User: My target is bacterial stage V sporulation protein S, or possibly one domain of it: MEVLRVASSSNPKSVAGAIAAVLEQDKQVELLAVGAGAVNQAVKSIAVTRGYVAPKGIELLTMIAFAKIEIDGNEKTAIKFLVEAR

My starting nanobody, numbered sequentially rather than by an antibody scheme, is: QVQLQESGGGLVQAGGSLRLSCAASGSTISGFVMGWYRQAPGKQRELVAVIYKRYTFYADSVKGRFTISRDNAKNTVYLQMDSLRPEDTAVYYCNAQDLQGDDDDYWGQGTQVTVSS

Folding the sequences together gives this model.
């Protein structure tokens, strides 16, 4: 499963392009966001993705959960978005 | 840090082909999300195609006619445009985003594609 880290500086349109590209082949992609700004960009990215894939008749489902990840040897709490195409 | 330069635009008859190139300098783009966008006069910029690792995506309006590809050795992304139509007329922009970095995305200056009927 492809995992995309989203930062507070990420452009939602570019992240959405990556989401759409992964979903075309794998049907699932995971986003990880640490902090409020990154969460905002992840949510926007999923919303933009819906616009990209709607003409193809693809619907998105998203499960949201906490996840622990390691950054520079330190454990951080992230928000995980599991995005599925159906 | 990354500079993008599009080339390959021009005037072509409907049904013809063009190949756009986006040469990147300043950093290796192999792990970036690379995309082609276009903007016709009076319209919003729209996504055309994306390449990310082995994954590709095409807007429904161009699927089957356009092919995005990447040559990592030349640090260059291509858009092969076949079966061109007048509605494909636009300025085409290359975009790059490093998902692992904190930088904003990067845009080229654009290249004009004009498809005559």
């Amino acid at each position: 499963m492809e995992v995309l880290r989203v930062a507070s500086s990420s452009n939602p349109k570019s992240v959405a392009g990556a989401i759409a590209a992964v979903l075309e082949q794998d049907k699932q992609v995971e986003l990880l966001a640490v902090g409020a700004g990154a969460v905002n960009q992840a949510v926007k990215s999923i919303a933009v993705t819906r616009g990209y894939v709607a003409p193809k008749g693809i619907e998105l489902l998203t499960m949201i959960a906490f996840a622990k990840i390691e950054i520079d040897g330190n454990e951080k709490t992230a928000i995980k978005f599991l995005v599925e195409a159906r | 840090q990354v500079q993008l330069q599009e080339s390959g635009g021009g005037l072509v008859q409907a049904g013809g082909s063009l190949r756009l190139s986006c040469a990147a300098s300043g950093s290796t783009i192999s792990g970036f999300v690379m995309g082609w966008y276009r903007q016709a006069p009076g319209k919003q910029r729209e996504l055309v195609a994306v390449i990310y690792k082995r994954y590709t995506f095409y807007a429904d309006s161009v699927k089957g006619r356009f092919t995005i590809s990447r040559d990592n050795a030349k640090n260059t992304v291509y858009l092969q445009m076949d079966s061109l139509r007048p509605e494909d007329t636009a300025v085409y922009y290359c975009n790059a985003q490093d998902l692992q970095g904190d930088d904003d995305d990067y845009w080229g200056q654009g290249t004009q594609v004009t498809v005559s009927s």

Where does it sit?

Expert: It lies across the target's helix carrying Ser14, Ala18 and Ala21, reaching the strand around Leu4 and a second helix at Tyr52. All structures and outcomes here are computed predictions, not measurements.

User: In CDR3, Gln97 contacts target Asn11 and Ser14, Leu99 packs against target Leu4 and Val15, and Asp103 grazes target Ser9. Do Gln97 to Leu, Leu99 to Val and Asp103 to Gly together reduce affinity?

Expert: No, predicted affinity increases, making this the parent sequence. Leu97 meets target Val15, while Val99 and Gly103 form backbone hydrogen bonds with target Arg5 and Ser10, respectively. The loop may fit more closely, though no single edit can be credited.

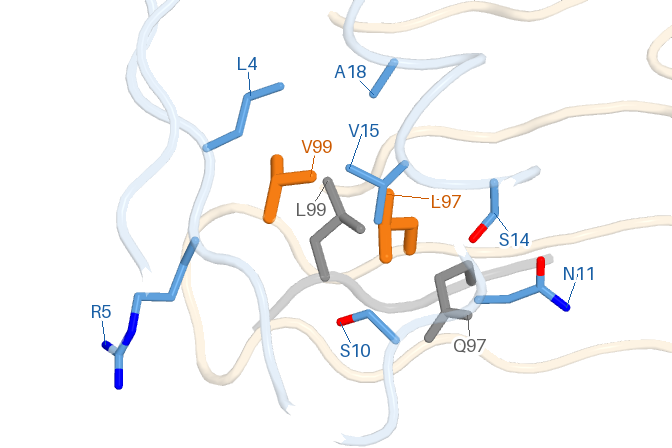
Leu99 to Val and Gln97 to Leu near target Leu4, Arg5 and Val15, with old side chains gray, new ones orange and target residues blue. Only one of the repeated predictions is pictured each time, with dashes for its possible hydrogen bonds; only those that persist from model to model count as bonds in the text.

User: Asp105 hydrogen-bonds to target Asn11 and Ser14. If we make Asp105 to Ser, do we lose affinity?

Expert: No, predicted affinity is kept, and the parent sequence stays. Serine only brushes target Ser9 and Asn11, but binder Asn95 now bonds to target Ser14, perhaps compensating.

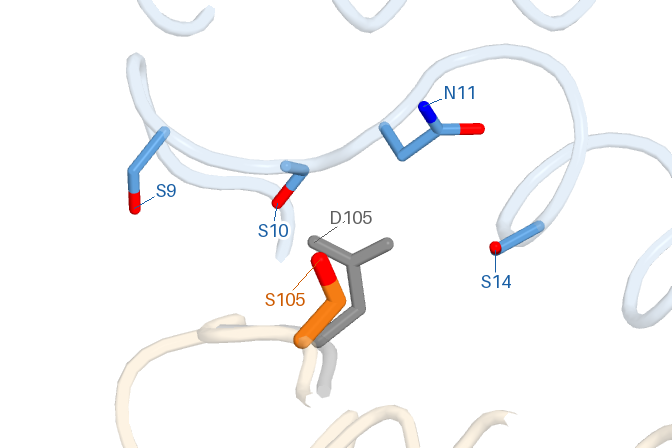
Asp105 to Ser beside target Asn11 and Ser14.

User: Gly101 skims target Arg5. Does Gly101 to Asn make the binder stick better?

Expert: No, modelled binding stays roughly level. The new hydrogen bond to target Arg5 uses the binder's backbone, so the side chain probably adds little.

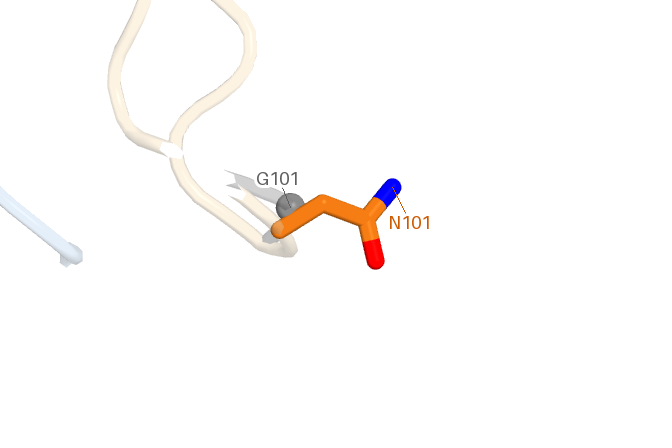
Gly101 to Asn, with no target residue close enough to draw.

User: Return to Asp105, bonded to target Asn11 and Ser14. Which way does Asp105 to Asn move binding?

Expert: Upward in the prediction, so this candidate becomes the parent sequence. Asn105 makes little contact itself, but binder Tyr37 gains hydrogen bonds to target Asn11 and Ser14. That rearrangement may matter, since removing the charge with serine was not enough.

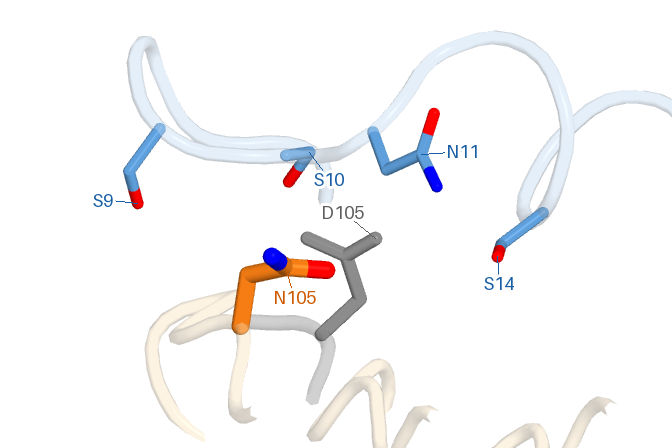
Asp105 to Asn beside target Ser9, Asn11 and Ser14.

User: In CDR2, Arg54 forms a salt bridge with target Asp26. Would binding be better or worse after Arg54 to Lys?

Expert: Neither, it is expected to be similar. Lysine loses the bridge and just grazes target Gln25, suggesting that this pairing is dispensable.

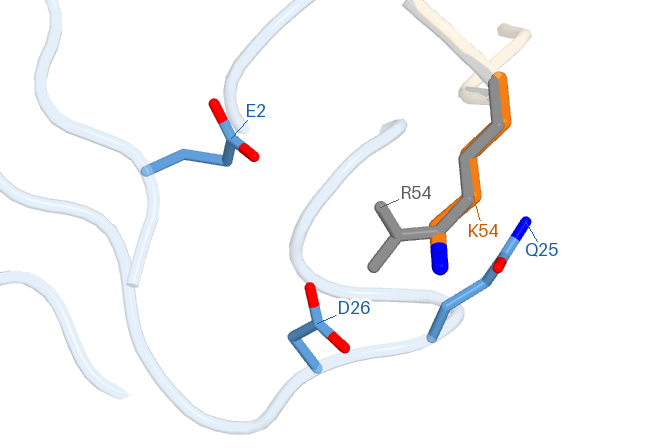
Arg54 to Lys near target Gln25 and Asp26.

User: Phe57 rests on target Gly17, Ala20, Ala21 and Tyr52. Does Phe57 to Ile reduce affinity?

Expert: Yes, predicted affinity drops sharply. Of those partners, isoleucine keeps only Tyr52. Glycine and alanines leave a shallow helix surface, which a broad ring probably covers better than a branched chain.

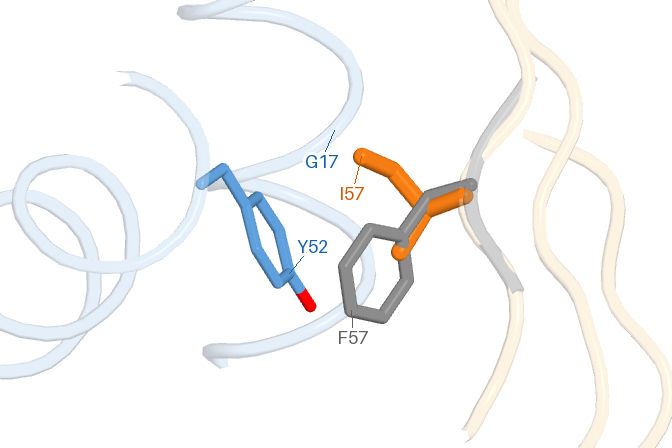
Phe57 to Ile near target Gly17 and Tyr52, with the old binder laid onto the new pose.

User: Gly103's backbone bonds to target Ser10. If we make Gly103 to Asn, do we lose affinity?

Expert: Yes, computed affinity falls. Asparagine reaches target Arg5, Val6 and Ala7, but the Ser10 bond goes, as does binder Gly101's bond to target Arg5. A side chain here may displace the loop.

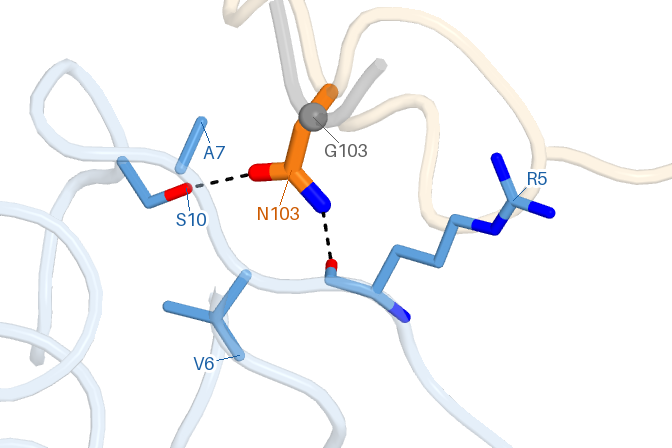
Gly103 to Asn near target Arg5, Val6, Ala7 and Ser10.

User: Phe57 covers the target helix, Val99 pairs with target Arg5's backbone, and Asn105 brushes target Ser9 and Asn11. Do Phe57 to Tyr, Val99 to Ile and Asn105 to Arg together improve binding?

Expert: No, predicted binding is far worse. Tyr57 trades target Gly17 for Lys56, Ile99 loses the backbone pairing, and Arg105 lies against target Asn11. The lost pairing may contribute, but the edits are not separated.

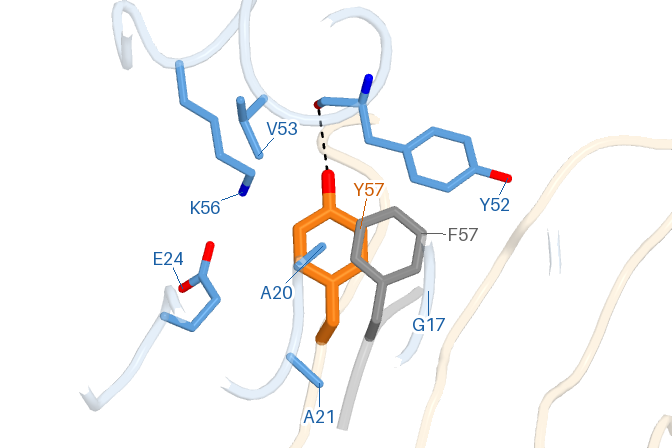
Phe57 to Tyr near target Ala20, Ala21, Tyr52 and Lys56.

User: Thr56 skims target Ala21 and Glu24, Val99 touches target Leu4, and both Val99 and Gly101 bond to target Arg5. Which direction does binding take with Thr56 to Ile, Val99 to Leu and Gly101 to Tyr?

Expert: Downward, as modelled. Ile56 stays peripheral and Leu99 adds target Val15, but Tyr101 loses its Arg5 bond and binder Tyr37 loses several contacts. Which edit is responsible is unclear.

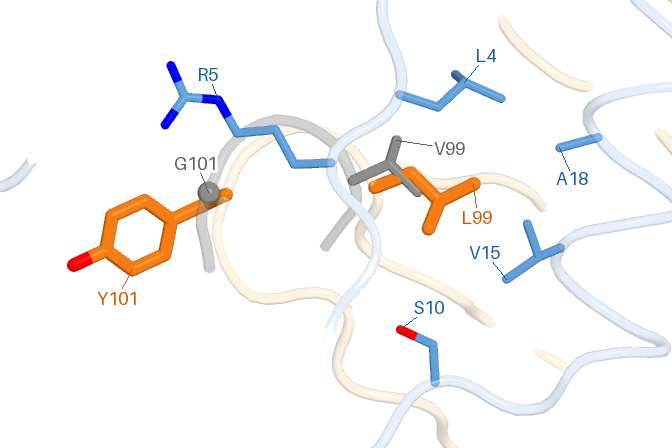
Val99 to Leu and Gly101 to Tyr near target Leu4, Arg5 and Val15.

User: Leu97 packs against target Ser10, Ser14 and Val15. Would Leu97 to Tyr bind better or worse?

Expert: Neither, the prediction is similar. Tyrosine touches target Val15 and Ala18 and bonds to target Arg5's backbone, perhaps offsetting hydrogen bonds lost by binder Tyr37.

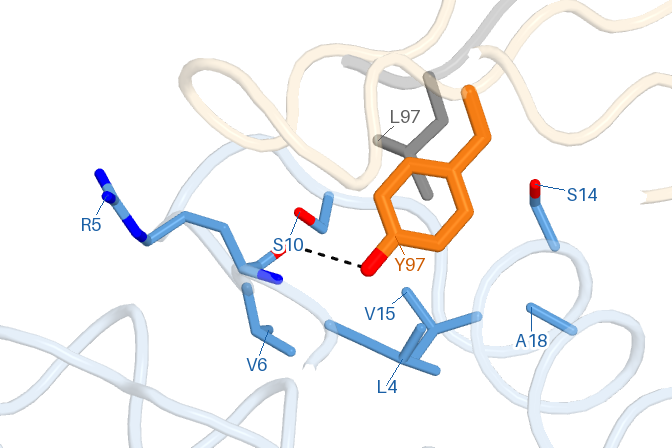
Leu97 to Tyr near target Arg5, Val15 and Ala18.

User: Tyr55 spans target Glu2, Ala21, Val22, Gln25 and Asp26, while Asn95 and Leu97 both contact target Ser14. Do Tyr55 to Arg, Asn95 to Leu and Leu97 to Arg together reduce affinity?

Expert: Yes, predicted affinity decreases greatly, although Arg55 forms salt bridges with target Glu2 and Asp26. Leu95 cannot hydrogen-bond through its side chain, and Arg97 bonds to target Arg5 and Ser10, placing charge where leucine packed. Either could be costly.

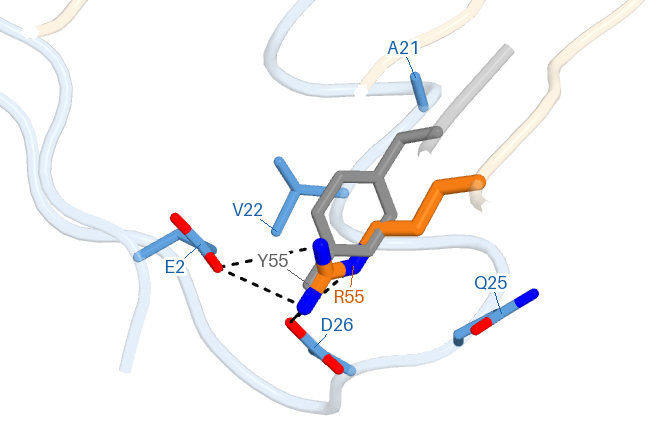
Tyr55 to Arg near target Glu2, Val22 and Asp26.

User: If we make Tyr55 to Ala alone, given its contacts with those five target residues, do we lose affinity?

Expert: No, computed affinity holds, and the parent sequence is unchanged. Alanine touches only target Ala21, so tyrosine's extensive contacts apparently contribute little overall.

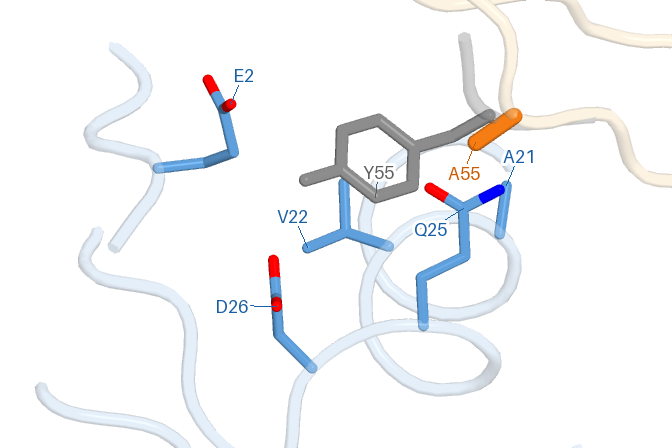
Tyr55 to Ala near target Ala21, Val22 and Asp26.

User: Does Leu97 to Arg alone, at its spot against target Ser10, Ser14 and Val15, strengthen binding?

Expert: No, predicted binding is much weaker. Arginine keeps those neighbors and bonds to Ser10, but binder Tyr37 loses several contacts. Partly burying a positive charge here is the likely cost.

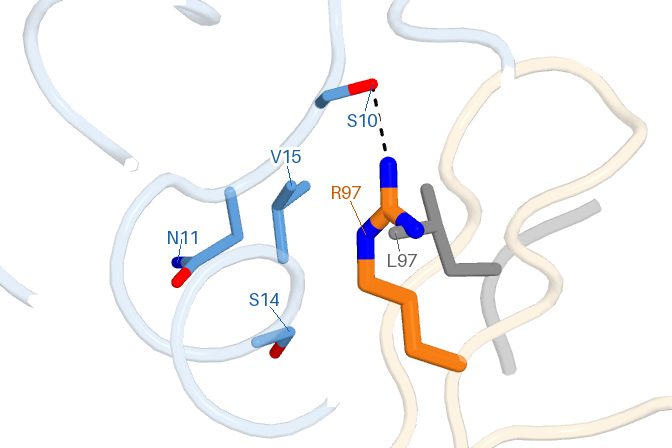
Leu97 to Arg among target Ser10, Ser14 and Val15.

User: CDR1's Val33 touches target Ser14 and Ala18, while Phe57 and Leu97 also lie against that helix. Which way does binding go with Val33 to Asp, Phe57 to Ile and Leu97 to Ala?

Expert: Downward, by prediction. Asp33 bonds to target Ala18's backbone, Ile57 loses target Gly17 and Tyr52, and Ala97 hardly reaches target Ser14. Reduced nonpolar packing is a plausible cause, though the individual shares are unknown.

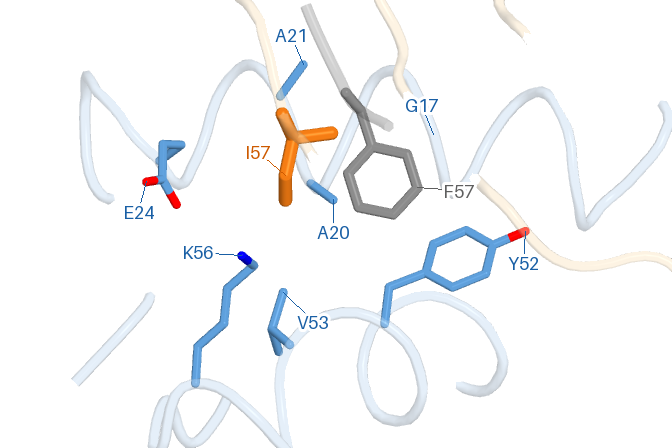
Phe57 to Ile near target Gly17, Ala20, Ala21 and Tyr52.

User: Would binding be better or worse after Leu97 to Ile, again starting from contacts with target Ser10, Ser14 and Val15?

Expert: Better in the prediction, and this becomes the parent sequence. Isoleucine packs against target Ser10 and Asn11, while binder Asn95 gains a bond to target Asn11 and binder Asn105 settles against target Ser9. Branching nearer the backbone may suit this target loop.

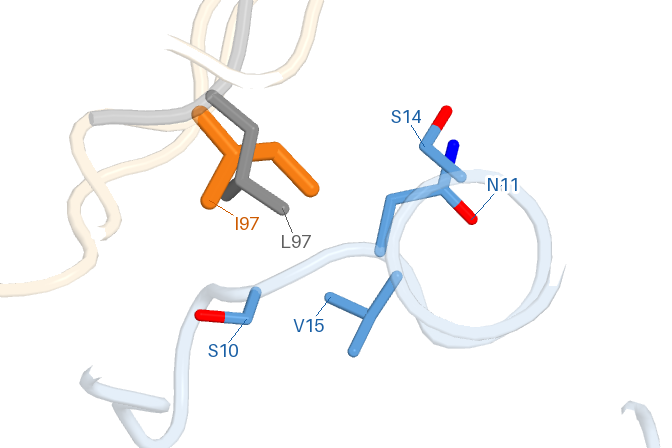
Leu97 to Ile near target Ser10, Asn11 and Ser14.

User: Val50 sits on target Gly17 and Ala18. Does Val50 to Ile reduce affinity?

Expert: No, predicted affinity seems steady, so valine stays. Isoleucine adds target Ser14, but binder Tyr52 loses target Ala18, possibly an even trade.

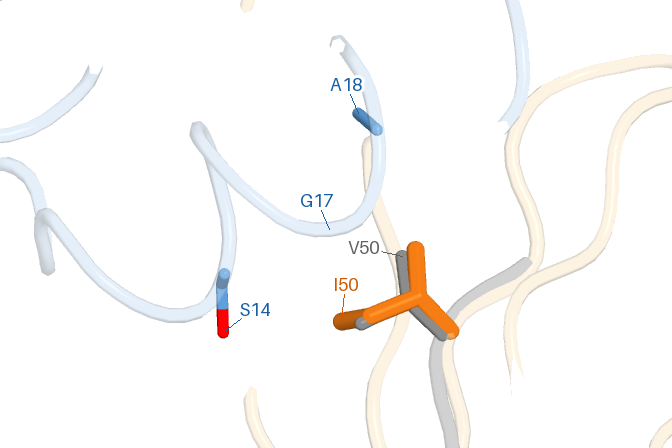
Val50 to Ile beside target Ser14, Gly17 and Ala18.

User: Phe57 now touches target Gly17, Ala20 and Tyr52. If we make Phe57 to Tyr alone, do we lose affinity?

Expert: No, modelled affinity is kept, though phenylalanine remains in the parent sequence. Tyrosine preserves all three contacts, supporting the idea that the aromatic ring is what matters.

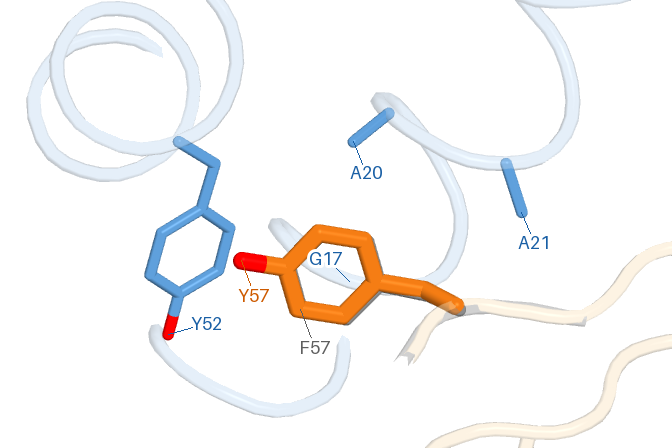
Phe57 to Tyr against target Gly17, Ala20 and Tyr52.

User: Binder Tyr52 contacts target Glu2, Leu4, Ala18 and Val22, Asn95 bonds to target Asn11 and Ser14, and Gly101 bonds to target Arg5. Do Tyr52 to Thr, Asn95 to Arg and Gly101 to Pro together improve binding?

Expert: No, predicted binding is far worse, and the complex is too uncertain to read contacts from. Losing a ring, adding a bulky charge or stiffening the loop could each contribute.

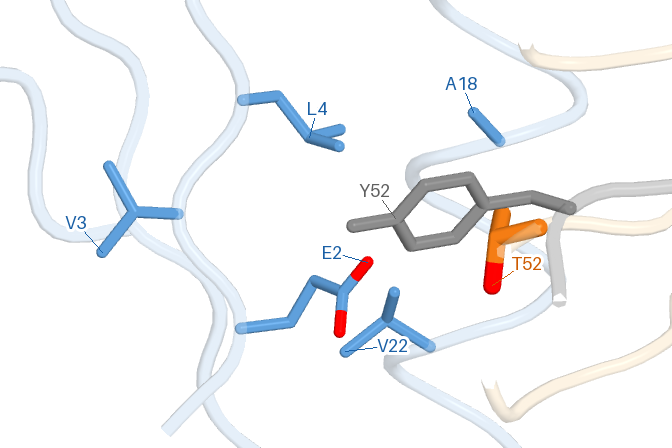
Binder Tyr52 to Thr near target Glu2, Leu4, Ala18 and Val22.

User: Gly103 still bonds to target Ser10. In which direction does Gly103 to Arg shift binding?

Expert: Downward, as computed. Its backbone bond moves to target Ser9, and binder Gly101 and Asn105 lose their bonds to target Arg5 and Asn11, respectively. As with asparagine, a side chain seems to disturb the loop.

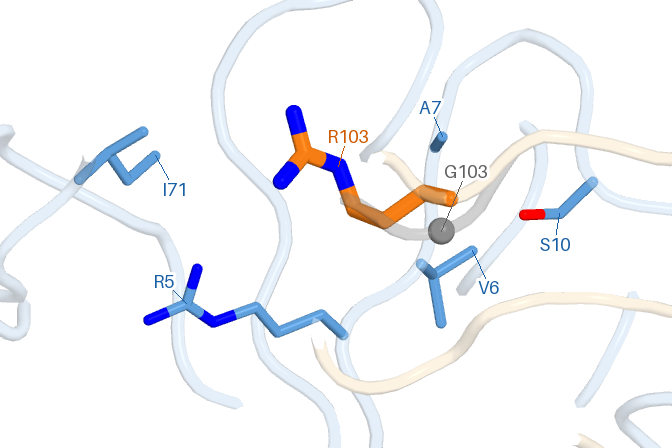
Gly103 to Arg near target Arg5, Ala7 and Ser10.

User: Which design is best overall, and what does this target want?

Expert: The best carries Gln97 to Ile, Leu99 to Val, Asp103 to Gly and Asp105 to Asn, and is predicted to bind far better than the start, with a confidently modelled interface: QVQLQESGGGLVQAGGSLRLSCAASGSTISGFVMGWYRQAPGKQRELVAVIYKRYTFYADSVKGRFTISRDNAKNTVYLQMDSLRPEDTAVYYCNAIDVQGDGDNYWGQGTQVTVSS

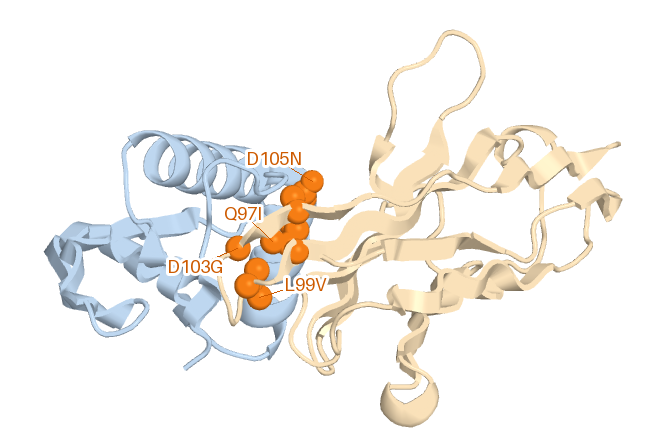
The final complex, target pale blue and binder pale orange, with side chains that differ from the start as orange spheres.

The predictions favor an aromatic ring at binder position 57 over the target's shallow helix face. In CDR3, they favor nonpolar isoleucine at 97, glycine at 103 and asparagine at 105, all against the target's Ser9 to Asn11 loop, with Val99 and Gly101 making backbone bonds to target Arg5.

Binder Tyr37 and Asn95 supply hydrogen bonds to target Asn11 and Ser14, and binder Val33 and Tyr52 cover target Ala18, though none was changed alone. Binder positions 50, 54, 55 and 101 tolerate the single edits tried, without gain.

The predictions argue against isoleucine at 57, arginine at 97, and asparagine or arginine at 103. A close-fitting CDR3 appears to matter more here than salt bridges to the target's acidic edge.